Mutations in a nanobody directed at an AhpC/TSA domain protein

An arginine on a strand of the target, followed closely in sequence by two acidic residues, lay against the third binding loop (CDR3) of the starting nanobody. The target was an alkyl hydroperoxide reductase subunit C/thiol specific antioxidant (AhpC/TSA) domain-containing protein from Nonlabens spongiae. All structures and outcomes were computed, with a prediction rather than an experiment deciding each verdict.

Target sequence: MFFFNINKFEELRAEIEAKDKIILTAETFSLTRLDGEEVSVNLHKRDTLLLNFWATWCKPCIEEMLVDDQTSKSKYYISLESLETIKGFMRKHPNINVDTYRLDSIELPFEPKKIPFYPYHLKIYDGKIVK

Starting nanobody (117 residues): QVQLVESGGGLVQSGDSLRLSCTASGRDLFFYIMGWYRQAPGKRRELVADIRRGGRANYADSVKGRFTISRDNTKDTVYLQMNSLKPEDTAVYYCNARRWSNGGEYWGKGTQVTVSS

Numbering ran sequentially along each chain and followed no antibody scheme. Each step mutated the nanobody and was compared with the template, the best design up to that point.

Step 1 combined D28Y and F30V in CDR1. D28 had formed a salt bridge with target R91, and F30 had rested on target M90, R91 and P94. Predicted binding fell sharply. The model could not place the variant reliably. Loss of the charge pair or of the aromatic cover could have been responsible.

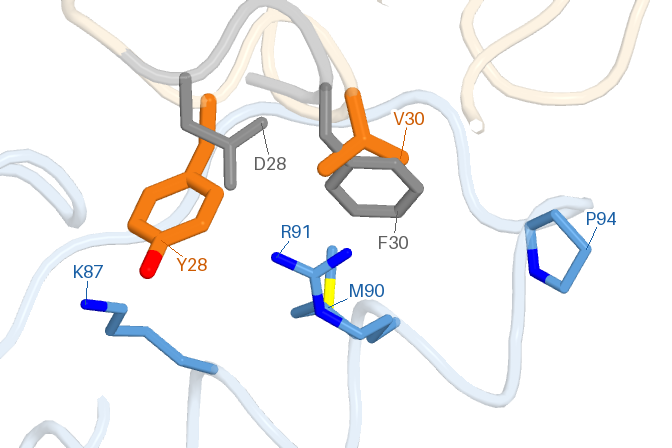
D28Y and F30V near target K87, M90, R91 and P94, with old side chains in gray, new ones in orange and target residues in blue. Dashes in these pictures mark polar contacts in a single prediction; some don't hold up in repeat predictions, and the text doesn't count them.

Step 2 made G54N in CDR2, where the glycine had grazed target P94. Predicted binding came out far weaker than for the template. No dependable pose emerged, so the contacts offered no explanation.

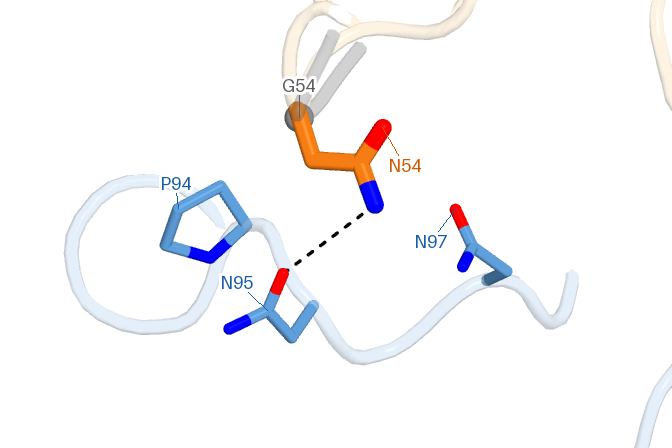
G54N near target P94, N95 and N97.

Step 3 made R99T in CDR3. The arginine had formed salt bridges with target D35 and E37 while pressing against the like-charged target R33. The variant was predicted to bind better and became the template. Threonine only brushed target R33 and D99, while binder R27 gained a salt bridge to target E37. Relief of repulsion from R33 probably outweighed the lost charge pairs.

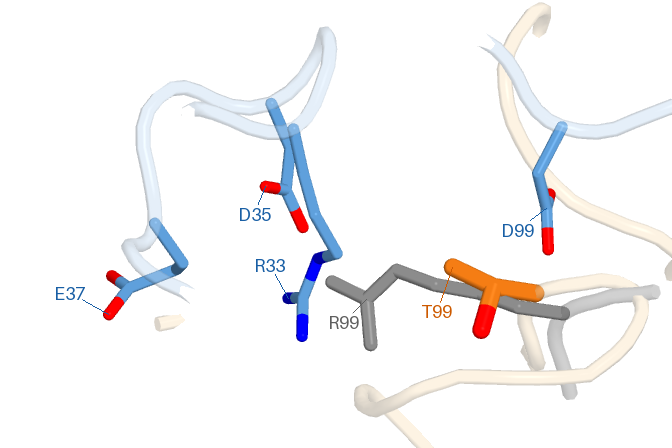
R99T near target R33, D35, E37 and D99.

Step 4 paired G54N with W100S. G54 had shared a backbone hydrogen bond with target P94, and W100 had lain across target N97, V98 and D99. In a word, the prediction was worse. N54 touched target P94 and hydrogen-bonded to N95, while S100 bonded only to target D99. The new polar contacts may not have repaid the lost tryptophan packing, but the two effects were not separated.

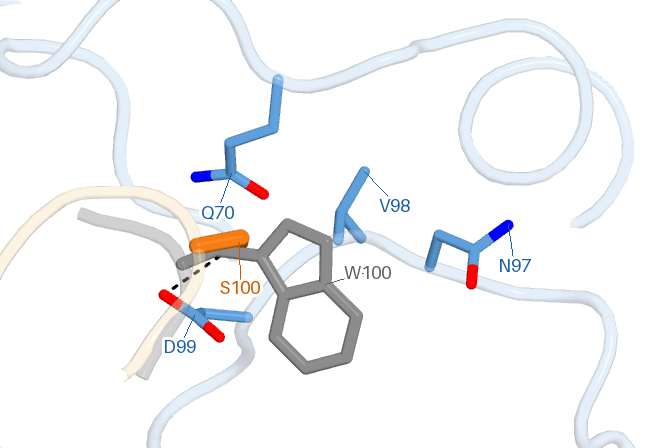
W100S near target Q70, N97, V98 and D99.

Step 5 made R52H in CDR2, where the arginine had leaned on target N97. In this binder, the mutation greatly reduced predicted binding. Histidine scarcely reached N97, and binder R53 and W100 lost their packing on target P94 and V98, respectively. The shorter side chain apparently supported this arrangement of the loops poorly.

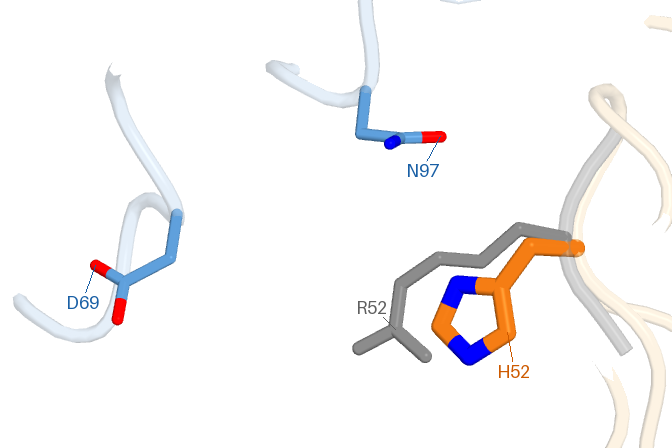
R52H near target D69 and N97.

Step 6 made N102F in CDR3. The asparagine had packed against target K73 and Y76 and hydrogen-bonded to target Y101. Predicted binding went down. Phenylalanine made only glancing contact with target R33 and Y101, and binder W100 shifted from target N97 and V98 to Q70. A bulky ring unable to make that hydrogen bond seemed ill suited to the position.

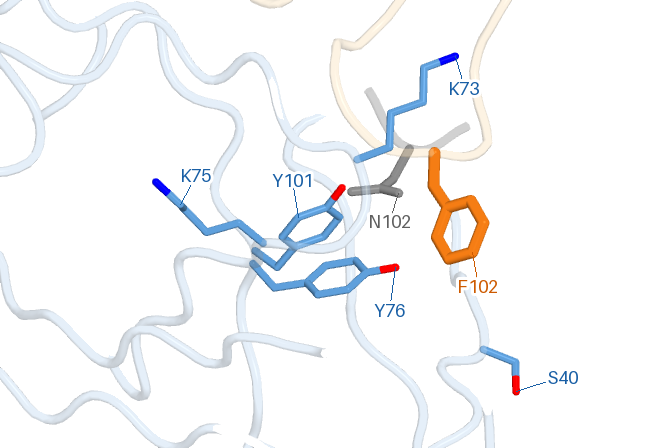
N102F near target K73, K75, Y76 and Y101.

Step 7 made R56H in CDR2, where the arginine had lightly touched target D69 and N97. Modelled binding came out weaker than for the template. Histidine held no lasting contact, and binder S101 lost a hydrogen bond to target D99. With so little direct contact to lose, the cost may have been indirect.

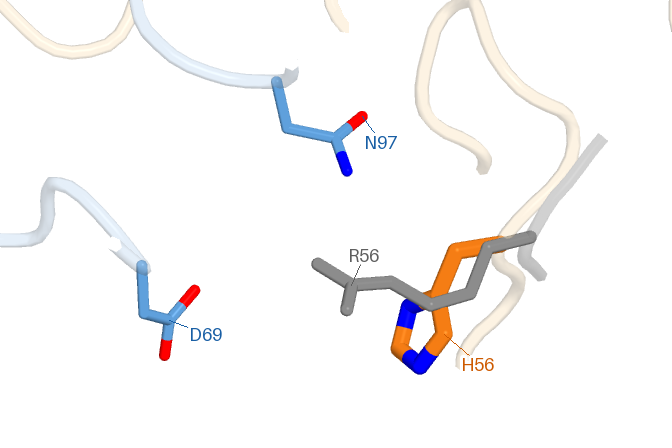
R56H near target D69 and N97.

Step 8 combined Y32W in CDR1 with Y106F in CDR3. The tyrosines had hydrogen-bonded to target D35 and R33, respectively. The variant was predicted to bind far worse. W32 lay against both residues without a hydrogen bond, F106 lost steady contact, and binder F30 came off target M90 and P94. The missing hydroxyls were a plausible cause, although neither mutation was tested alone.

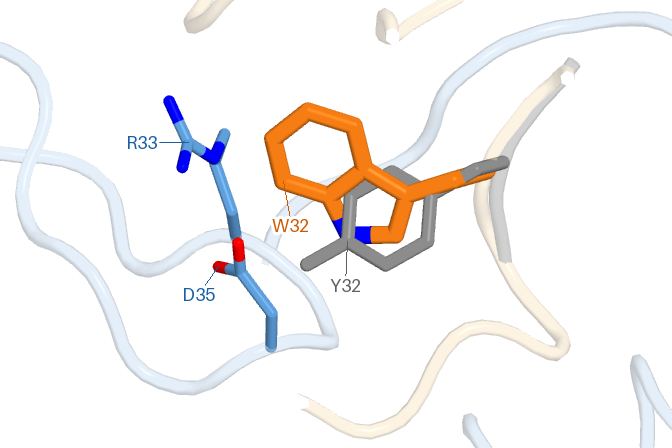
Y32W near target R33 and D35.

Step 9 paired G54N with N102D. G54 had bonded to the backbone of target P94, and N102 had contacted target K73, Y76 and Y101. The predicted verdict was better, and both mutations entered the template. N54 merely skimmed target P94, N95 and N97. D102 formed a salt bridge with target R33, packed on V39 and Y76, and kept the bond to Y101. Binder S101 gained hydrogen bonds to the backbone of target S74, K75 and Y76. Pairing an acid with R33 was the likeliest benefit, though N102D was not isolated.

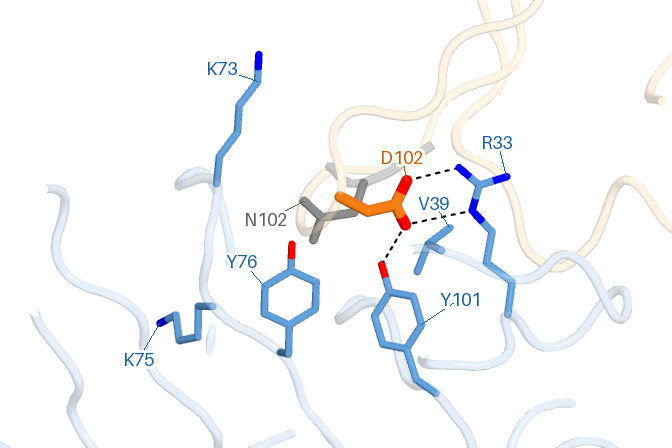
N102D near target R33, V39, K73, Y76 and Y101.

Step 10 made T99E, replacing a threonine that rested on target R33. The mutation cut predicted binding steeply, and no trustworthy pose was found. Glutamate might have paired with R33, but it would also have approached target D35 and D99. Since arginine had also fared worse than threonine, the mixed charges here seemed to disfavor long, charged side chains.

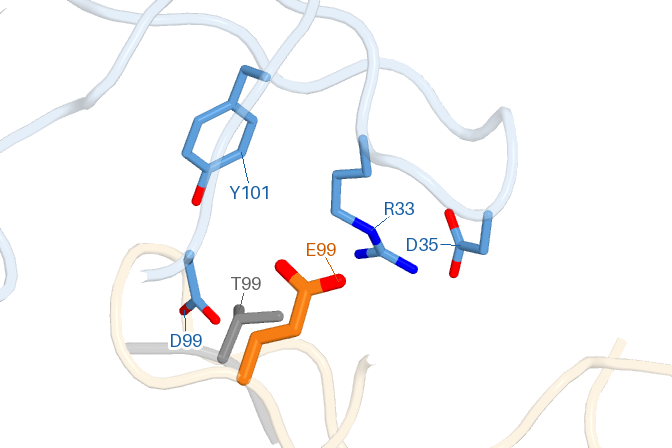
T99E near target R33, D35, D99 and Y101.

Step 11 combined D28Y and F31K in CDR1. D28 had paired with target R91, and F31 had packed against target L34 and K87. Predicted binding dropped heavily. The pose was too uncertain to read contacts from. The mutations removed an acid and added a base beside target K87 and R91, which could have been unfavorable. D28Y had now featured in two large losses, but never alone.

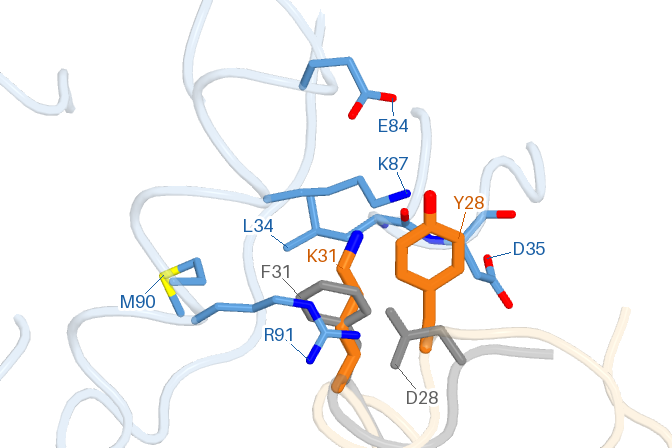
D28Y and F31K laid onto the earlier design's pose, near target L34, D35, K87, M90 and R91.

Step 12 made W100S alone. In this template, the tryptophan touched target T71 and bonded through its backbone to target D99. Predicted binding came out stronger, and the variant became the template. Serine kept the backbone bond and added one to the backbone of target Q70. Binder D28 gained a salt bridge to target K87, and binder R53 a bond to the backbone of target M90. Unlike in step 4, the ring had already left target N97 and V98, so removing it probably cost little.

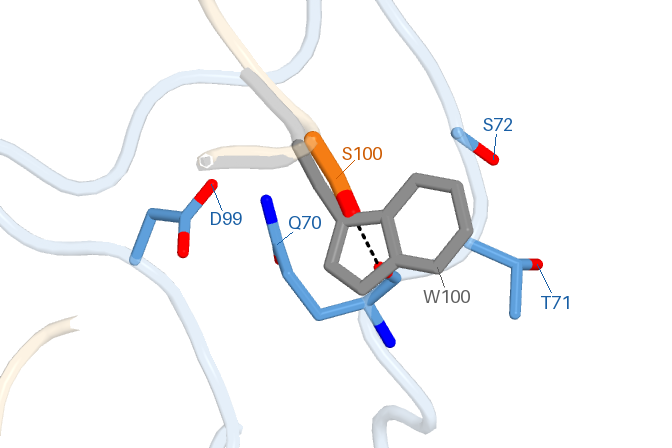
W100S near target Q70, T71, S72 and D99.

Step 13 combined T99N and S101N. T99 had rested on target R33, while S101 had hydrogen-bonded to target Q70, D99 and the backbone from S74 to Y76. The interface was predicted to bind much worse. N99 moved to target D99. N101 bonded to target K75, D99 and Y101 but lost the bonds to S74 and Y76. The larger amide may have fitted the serine's niche poorly, though either mutation could have contributed.

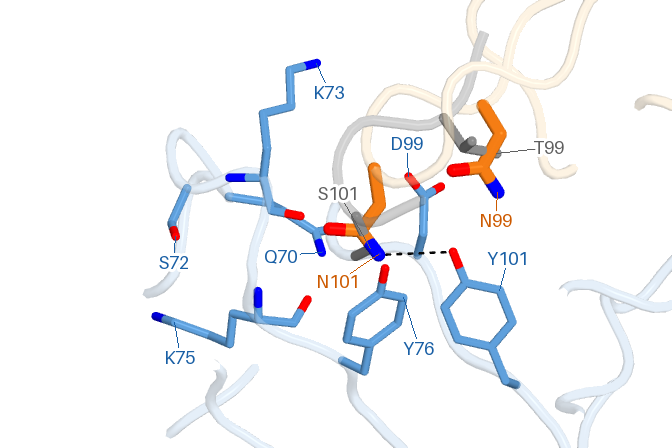
T99N and S101N near target Q70, K75, Y76, D99 and Y101.

Step 14 made R56G, removing an arginine that now formed a salt bridge with target D69. The prediction was essentially neutral, and the template was kept. Glycine made no persistent contact, while binder N54 gained a hydrogen bond to target N97. The salt bridge appeared dispensable, so the loss in step 7 may have reflected the histidine or the earlier template.

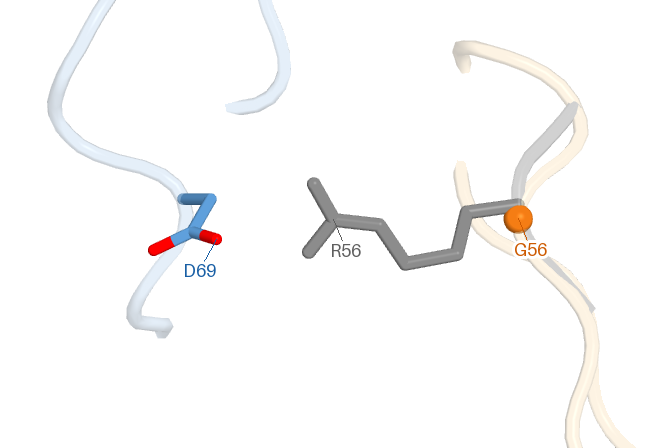
R56G near target D69.

Step 15 made S101H, replacing the serine bonded to target Q70, D99 and the S74 to Y76 backbone. This mutation strongly reduced computed binding. Histidine packed against target Q70, K73, Y76 and Y101 but kept only the bond to K75, and binder D102 came near the like-charged target D99. The position evidently favored a small side chain that let the backbones meet.

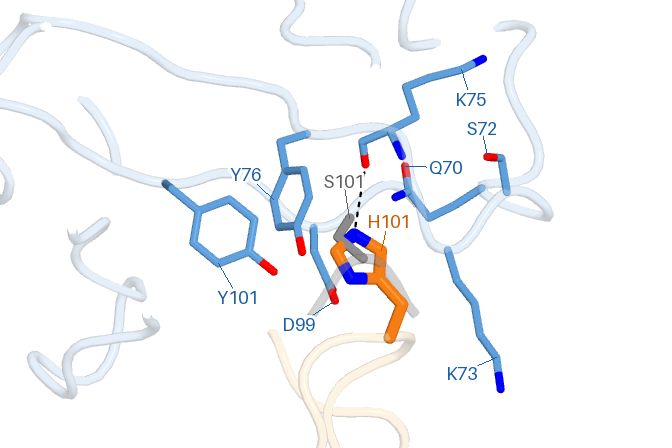
S101H near target Q70, K73, K75, Y76, D99 and Y101.

Step 16 made F30W, where the phenylalanine had lain on target M90 and R91. Predicted binding stayed about level, and the template was unchanged. Tryptophan kept both contacts and reached target L34, but binder F31 lost its packing on target K87, and binder Y32 its packing on target D35. The gains and losses appeared to cancel.

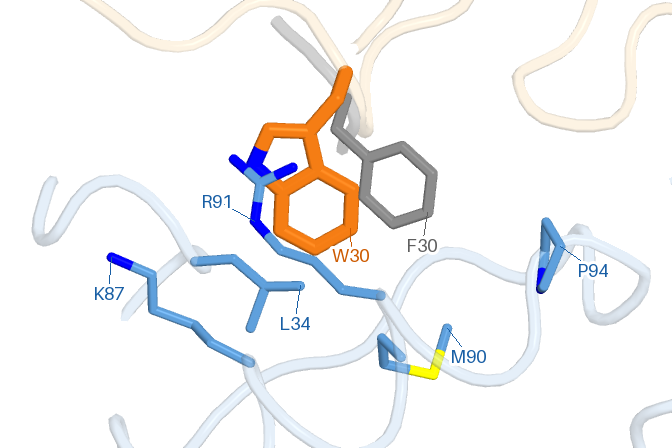
F30W near target L34, K87, M90, R91 and P94.

Step 17 combined T99R and S101P. T99 had contacted target R33, and S101 had held the hydrogen-bond network around target Y76 and D99. Predicted binding came out far below that of the template. The model settled on no reliable pose. Arginine presumably restored the repulsion from R33, while proline lacked both a hydroxyl and a backbone NH to donate hydrogen bonds.

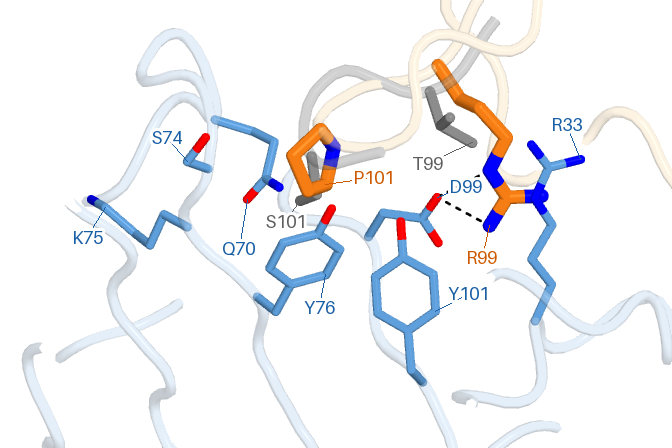
T99R and S101P near target R33, S74, K75, Y76, D99 and Y101.

Step 18 paired F31V with R52H. F31 had packed on target L34 and K87, and R52 on target N97. The variant was predicted to bind better and became the template. V31 settled against target R33, L34 and D35, and H52 hydrogen-bonded to target N97. CDR1 rearranged, with binder R27 giving up salt bridges to target D35 and E37 for a backbone bond to R91, and binder D28 losing its bridge to R91. The contrast with step 5 suggested that histidine depended on its surroundings, whether the new valine or the mutations adopted in between.

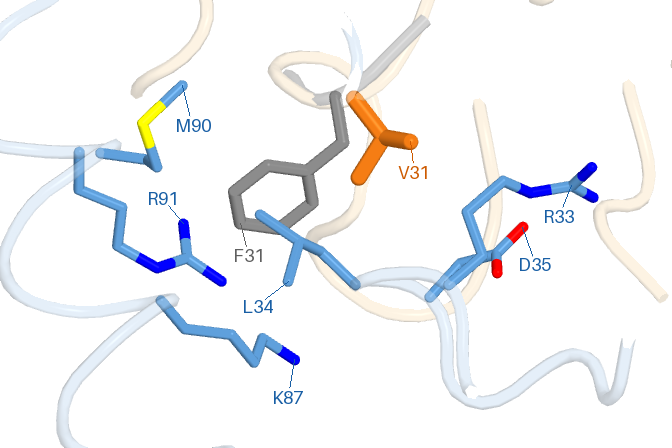
F31V near target R33, L34, D35, K87, M90 and R91.

The step 18 design was the best overall, carrying F31V, R52H, G54N, R99T, W100S and N102D. It was predicted to bind far better than the starting nanobody, with a confidently modelled interface.

Final nanobody: QVQLVESGGGLVQSGDSLRLSCTASGRDLFVYIMGWYRQAPGKRRELVADIHRNGRANYADSVKGRFTISRDNTKDTVYLQMNSLKPEDTAVYYCNARTSSDGGEYWGKGTQVTVSS

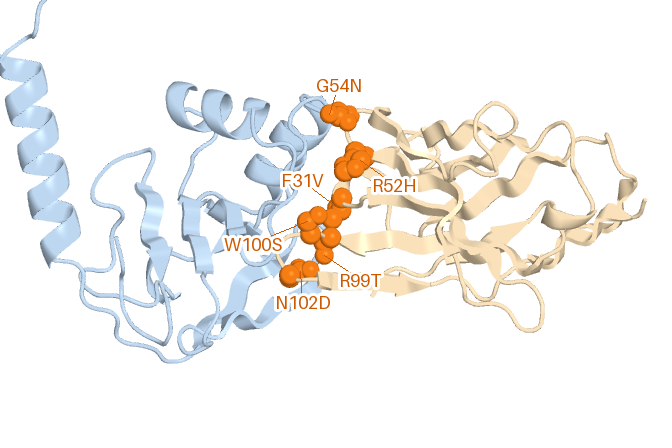
The whole final complex, with the target in pale blue, the binder in pale orange and side chains that differ from the start as orange spheres.

The predictions favored a CDR3 of small, polar residues arranged around target R33. Binder T99 and Y106 hydrogen-bonded to that arginine, and D102 supplied an opposing charge. Binder position 101 needed serine, bonded to target D99 and the S74 to Y76 backbone, while serine suited position 100 once the tryptophan had little left to cover.

In CDR1, the favored design kept an acid at position 28 beside target K87, an aromatic ring at 30 over target M90 and R91, a compact hydrophobic residue at 31 against target L34, and a tyrosine at 32 bonded to target D35. In CDR2, H52, R53 and N54 gathered around target N97, with R53 also bonding to the backbone of target M90, H93 and I96. Position 56 could do without its salt bridge.

The predictions argued against long, charged side chains at binder position 99, larger residues or proline at 101, and phenylalanine at 102. Less certainly, they discouraged removing the acid at 28 or the tyrosines at 32 and 106. G54N, R52H and W100S each appeared in both losing and winning variants, so their predicted value depended on the rest of the binder.